The binder, a nanobody, covers a surface of the DUF3052 domain-containing protein from Cellulomonas sp. WB94 that is formed by helices, strands and nearby loops, and that mixes charged and nonpolar side chains. Nothing here has been measured: all structures and changes in binding are computed.

Target sequence: MATKLLLKPGAALWVSDTATLDLVGTLPAGVTRVDAISSAGVAVLRAESRAAVDALLVAHGDRLAAVPVLWVLYPKGNRADINRDSLWPLLVPHGLRPITQVSVDDVWSALRFRALKEGERQMGDNG

Starting binder sequence: QVQLVESGGGLVQAGGSLRLSCAVSGRTDGILAMGWFRQAPGKEREFVATIEARSGSTLYADSVKGRFTISRDTAKNMVFLQMNSLKIEDTALYYCAVLQTIGSESGEESEFEAYWGQGTQVTVSS

This is the structural model for those sequences.
Amino acid sequence: MATKLLLKPGAALWVSDTATLDLVGTLPAGVTRVDAISSAGVAVLRAESRAAVDALLVAHGDRLAAVPVLWVLYPKGNRADINRDSLWPLLVPHGLRPITQVSVDDVWSALRFRALKEGERQMGDNG
Amino acid sequence: QVQLVESGGGLVQAGGSLRLSCAVSGRTDGILAMGWFRQAPGKEREFVATIEARSGSTLYADSVKGRFTISRDTAKNMVFLQMNSLKIEDTALYYCAVLQTIGSESGEESEFEAYWGQGTQVTVSS
């Protein structure tokens, strides 16, 4: 799983909780966990519910756009009150847009975000 | 390119019903999901409902569950929002949205684009 999430040897990893770390699985050699998301080369957040997303954005929202590789895990199959389609618009006000997704397991998918490029229009901003 | 045209908005009394329609045209391959969002004055755009293109699986915002129904007509490339038991707080500009992959759907690194209509106004009066 680490390879699919672009977690390379020696990278600085931030995760939102222990359950998120379990979903990442075996870490490549030299990967270190960091306590501050601002120090992460790769950050992995877990959006188990709409309330969880709201809490993550309150806690970390202003720092997310600076993370080089940002993943948000979300439940498959519309089994929760959050899914891919309701998730990505919540990150748009924080200067982020979705770019790719990968399957983690039967329950979880991961949605990758990047910062808006200079001059780039926000996703969903039709003027 | 995908183009979206919403219709069916209007003025309605609380407790009433409206049906919104969205005509989807242009390059329609690679559509992953279709949905409805809304924005009231001074508020952030919020999710209302979505339908997965392949499975037909739906998700609704808690504020509209049991009152709103998303559906589609794949032959006509249309998506609908049936809104029943309307409340004053449902007053908003309603946008149809499409999430589309730009690349091959089989790749793990497919990129996304979202397309929005210009919106149709729904006003619920007491």

Residues are numbered sequentially along each chain, not by an antibody scheme. Each step mutates the best design so far, the incumbent.

## Step 1: L32K and F112W

Binder Leu32 in CDR1 touches target Arg84, while Phe112 in CDR3 sits among target Arg84, Pro98, Thr100, Gln101 and Leu111. With both replaced, computed binding goes down sharply, and the starting design stays. The mutant cannot be placed reliably on the target, so neither mutation can be singled out.

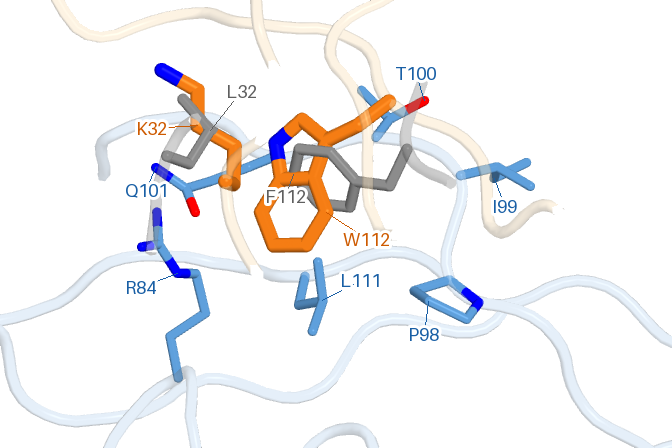
L32K and F112W are shown with old side chains in gray, new ones in orange, and target residues, including Arg84, Pro98 and Leu111, in blue. Throughout, dashed lines are the polar contacts of just the one model drawn; the text goes by what most predictions agree on, which may be fewer bonds.

## Step 2: S110K and A114L

In CDR3, Ser110 only grazes target residues 99 to 101, and Ala114 touches target Trp88 and Met123. Computed binding goes up substantially, making the double mutant the incumbent. Lys110 rests against target Gln101, and their backbones form a hydrogen bond. Leu114 contacts target Trp88 and Arg97, and binder Trp116 reaches target Val92. Backbone pairing and fuller nonpolar burial may both contribute, but their effects are not separated.

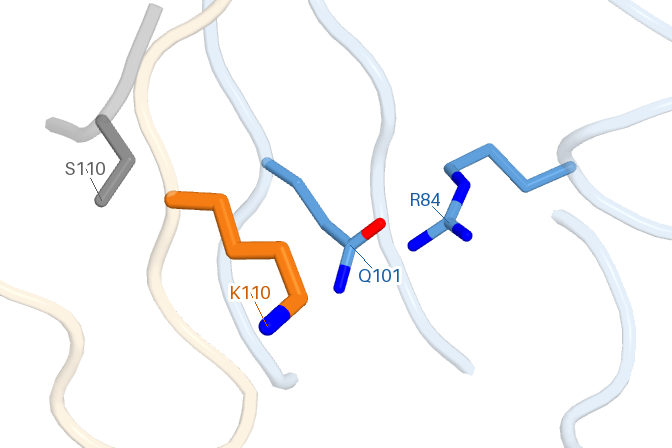
S110K is shown with target Arg84 and Gln101.

## Step 3: K110Q

Glutamine removes the charge of binder Lys110, which lies against target Gln101. Computed binding is essentially unchanged, and lysine stays. Gln110 loses the packing but retains the backbone hydrogen bond, suggesting that the main chain matters more here than the charge.

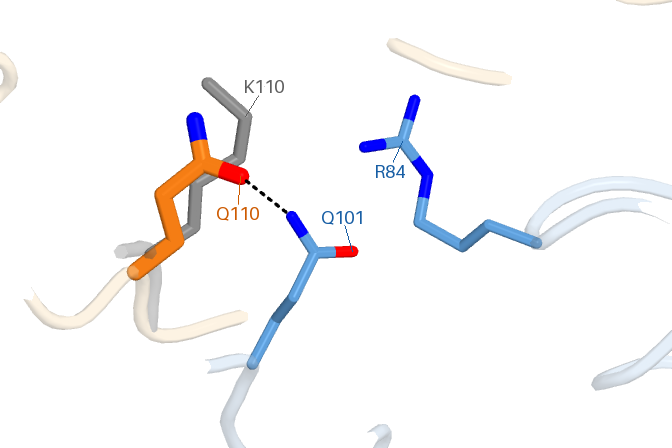
K110Q appears beside target Arg84 and Gln101.

## Step 4: E52R

Glu52 in CDR2 touches target Asp85, placing two negative charges together. Arginine sends computed binding up and is carried forward. It forms a salt bridge with Asp85, and replacing repulsion with attraction probably outweighs its closeness to the target's positive Arg84.

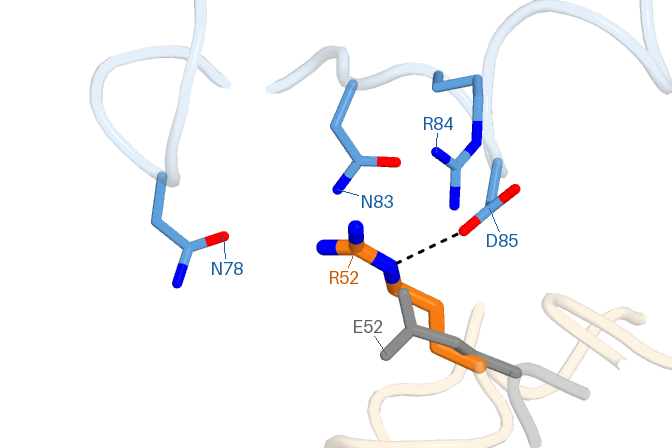
E52R is shown with target Asn78, Asn83, Arg84 and Asp85.

## Step 5: L114I

Binder Leu114, which contacts target Trp88 and Arg97, becomes its isomer isoleucine. Computed binding drops steeply, so leucine remains. Ile114 keeps both partners and adds target Pro98, which binder Phe112 no longer touches. Branching nearer the backbone may disturb how CDR3 settles, although the contacts hardly explain so large a loss.

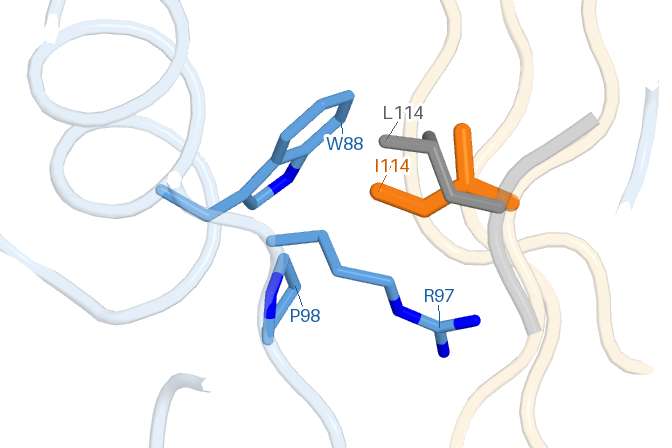
L114I is shown with target Trp88, Arg97 and Pro98.

## Step 6: A33I

Ala33 in CDR1 presents its methyl group to target Asp85. With isoleucine, computed binding holds about level, and the incumbent stands. Ile33 also reaches target Trp88, but the binder shifts and its Phe112 loses contact with target Arg84. The added burial may be offset by the cost of accommodating a larger group.

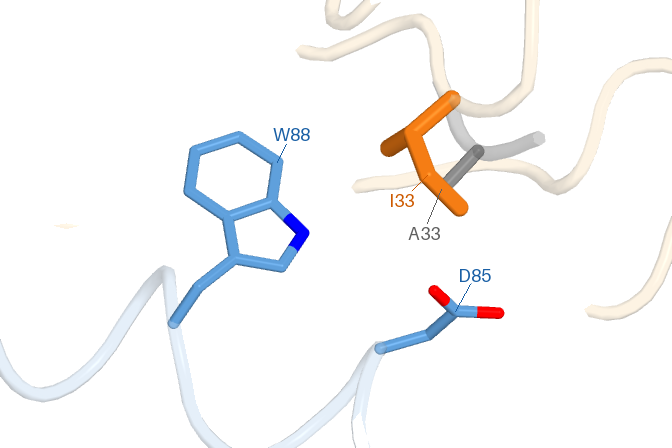
A33I appears with target Asp85 and Trp88.

## Step 7: L99E

Leu99 in the binder's CDR3 lies against target Trp88. Glutamate takes computed binding far down and is discarded. Glu99 touches target Trp88 and Met123 and forms a salt bridge with Arg97, but the binder moves, and its framework Phe37 leaves target Trp88 and Pro89. A charge probably suits this nonpolar patch poorly, even with a partner available.

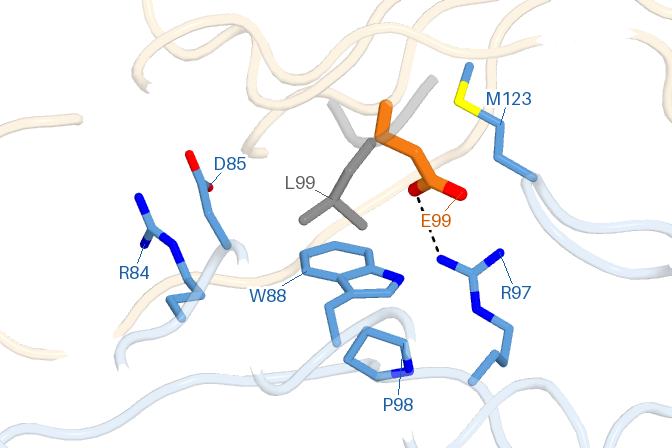
L99E is shown among target residues including Trp88, Arg97 and Met123.

## Step 8: F112W

This time binder Phe112 is mutated alone. Its ring is surrounded by target Arg84, Leu111 and residues 98 to 101. The result is a large fall in computed binding, and phenylalanine is retained. Trp112 keeps most of these neighbours but loses target Thr100, and the backbone pairing of binder Lys110 with target Gln101 disappears. The larger ring seems to push CDR3 out of place, which may also have contributed in step 1.

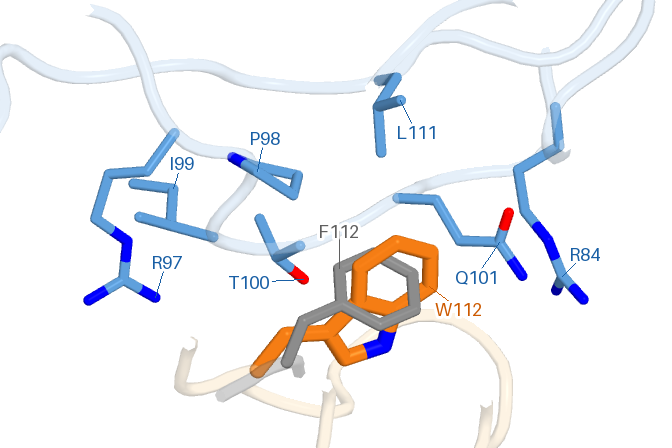
F112W is shown with target Arg84, Leu111 and residues 97 to 101.

## Step 9: E108F

Glu108 in CDR3 makes a salt bridge with target Lys76 and hydrogen bonds with target Gln101 and Ser103. Computed binding goes down with phenylalanine, which is not kept. Phe108 leans on target Lys4 and pairs its backbone with that of Ser103, apparently too little to replace the acid's interactions.

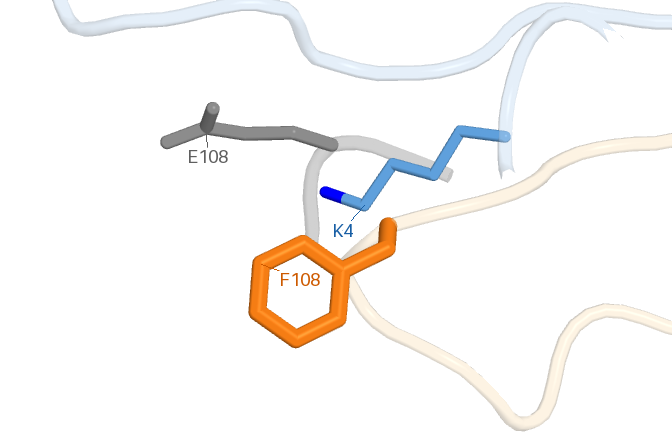
E108F is shown near target Lys4, with the old binder laid onto the new pose.

## Step 10: E108D

Aspartate shortens binder Glu108, the partner of target Lys76 and Ser103, while keeping its charge. Computed binding scarcely moves, and glutamate stays. Asp108 still touches Ser103 and forms its salt bridge with target Lys4 instead. Together with step 9, this suggests that an acid suits this lysine-flanked site, whatever its length.

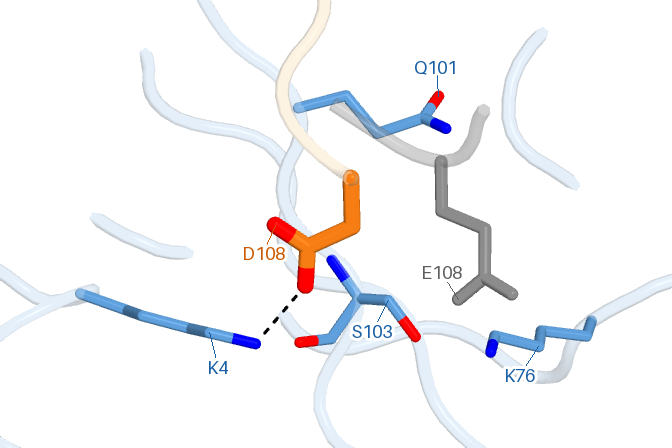
E108D appears with target Lys4, Lys76, Gln101 and Ser103.

## Step 11: E109F

The next CDR3 residue, Glu109, forms a salt bridge with target Lys4 and touches target Val102. Phenylalanine makes no appreciable difference to computed binding and is not adopted. The ring contacts target Thr100 and Val102, so added packing plausibly balances the lost charge pair.

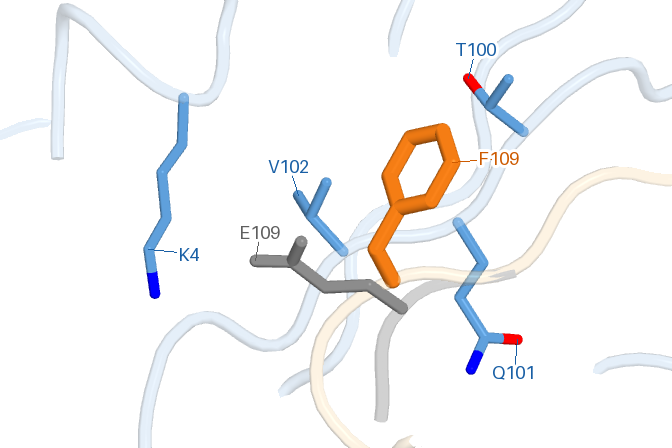
E109F is shown with target Lys4, Thr100, Gln101 and Val102.

## Step 12: A33V

Binder Ala33, next to target Asp85, now becomes valine. Computed binding goes up, and this design becomes the incumbent. Val33 touches both Asp85 and Trp88 of the target, and framework Glu44 gains contact with target Pro93. Isoleucine makes the same contacts but shifts the binder, so valine may be large enough to reach Trp88 without forcing a rearrangement.

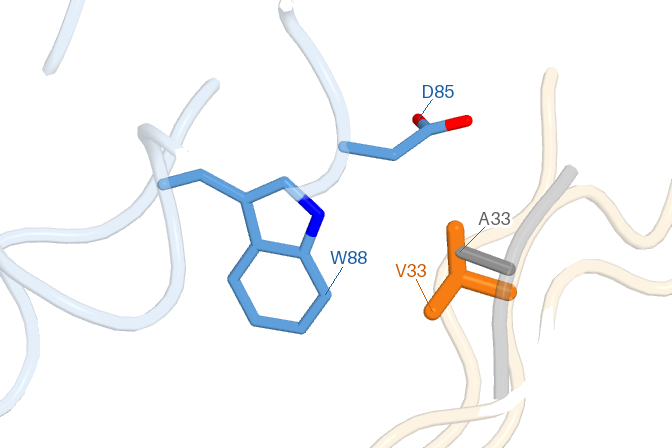
A33V appears with target Asp85 and Trp88.

## Step 13: M34P

Met34 in CDR1 has no persistent contact with the target. With proline, computed binding falls heavily, so methionine stays. Pro34 also makes no lasting contact, but binder Arg52 loses its salt bridge with target Asp85. Proline restricts the backbone and lacks an amide hydrogen, so it probably distorts the structure supporting the binding loops.

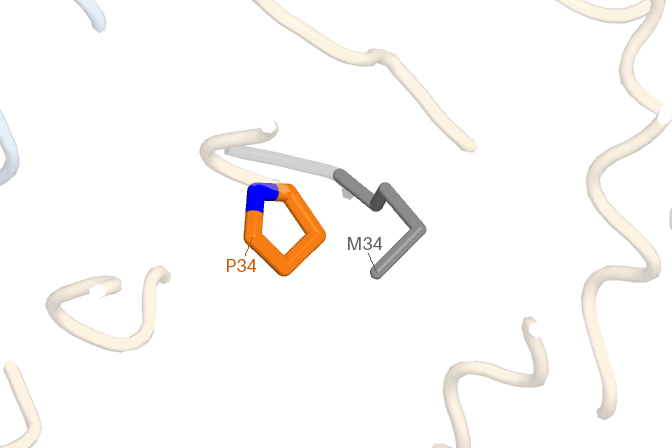
M34P is shown with no target residue close enough to draw.

## Step 14: D29S

Asp29, also in CDR1, does not consistently touch the target. Computed binding is about the same with serine, and the incumbent is retained. Ser29 likewise finds no partner, suggesting that this charge matters little to the interface.

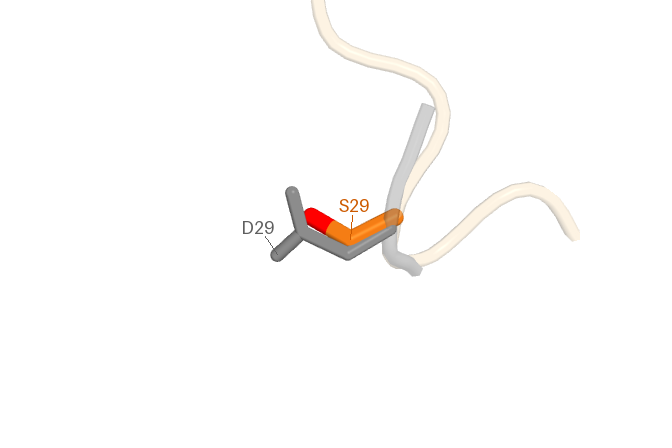
D29S is shown without target residues, as none lies close enough.

## Step 15: E111A

Binder Glu111 in CDR3 only brushes target Ile99 and Thr100. Trimming it to alanine leaves computed binding level, and the mutation is dropped. Ala111 is equally peripheral. New contacts elsewhere, including a salt bridge from binder Glu44 to target Arg121, bring no evident benefit.

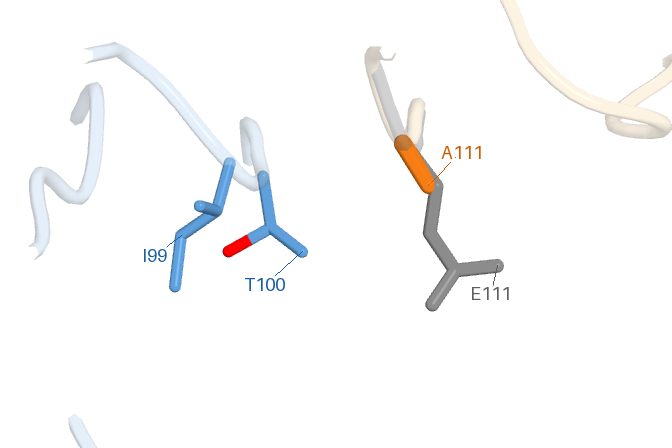
E111A is shown with target Ile99 and Thr100.

## Step 16: G107P and E111A

Binder Gly107 in CDR3 has no regular target partner, and Glu111 skims target Ile99 and Thr100. Mutating both produces no clear change in computed binding, so neither is kept. Pro107 and Ala111 remain as uninvolved as their predecessors. This part of the loop apparently accepts proline, unlike position 34.

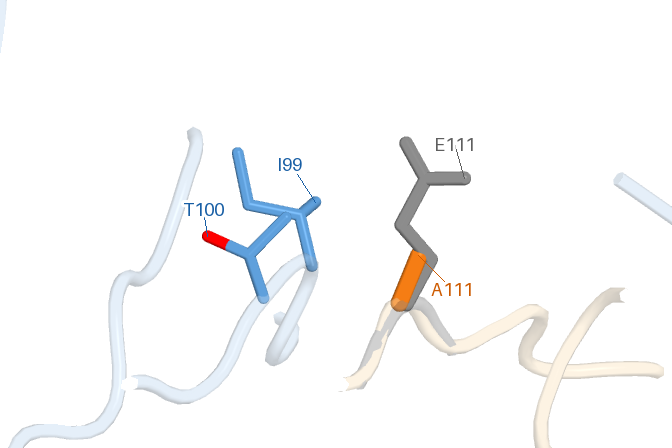
E111A in the double mutant is shown with target Ile99 and Thr100.

## The resulting design

The best design is that of step 12, carrying A33V, E52R, S110K and A114L. Its computed binding is far above that of the start, and its interface is predicted with confidence.

Final binder sequence: QVQLVESGGGLVQAGGSLRLSCAVSGRTDGILVMGWFRQAPGKEREFVATIRARSGSTLYADSVKGRFTISRDTAKNMVFLQMNSLKIEDTALYYCAVLQTIGSESGEEKEFELYWGQGTQVTVSS

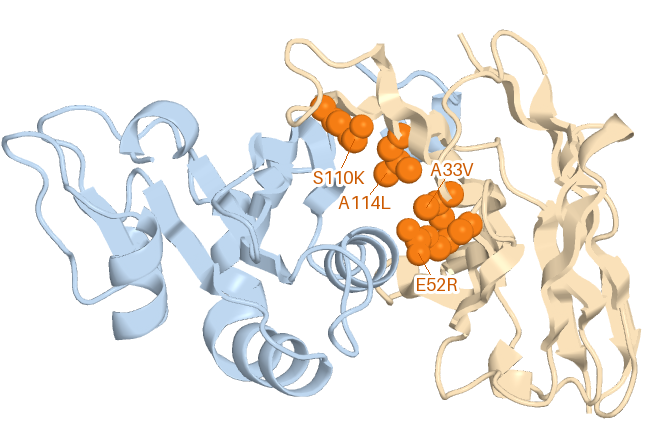
The whole complex is shown with the target in pale blue, the binder in pale orange, and side chains that differ from the start as orange spheres.

## What this target wants from a binder

The predictions favor closely fitted nonpolar side chains around target Trp88, Pro89 and Val92. The binder supplies Val33, Leu99 and Leu114, supported by framework Phe37, Phe47 and Trp116. Along the target strand, they favor phenylalanine at binder position 112, with backbone hydrogen bonds from positions 112 and 110 to target Ile99 and Gln101. Lysine or glutamine serves at 110.

Among the binder's charges, the predictions favor arginine at 52, facing target Asp85, and an acid at 108. Binder Glu113 pairs with target Arg97 but is untested, while positions 29, 107, 109 and 111 tolerate the replacements tried.

The changes to avoid are those that lower computed binding: an acid at 99, tryptophan at 112, isoleucine at 114, phenylalanine at 108 and proline at 34. Added contacts appear to help only when the surrounding packing and backbone pairing are preserved.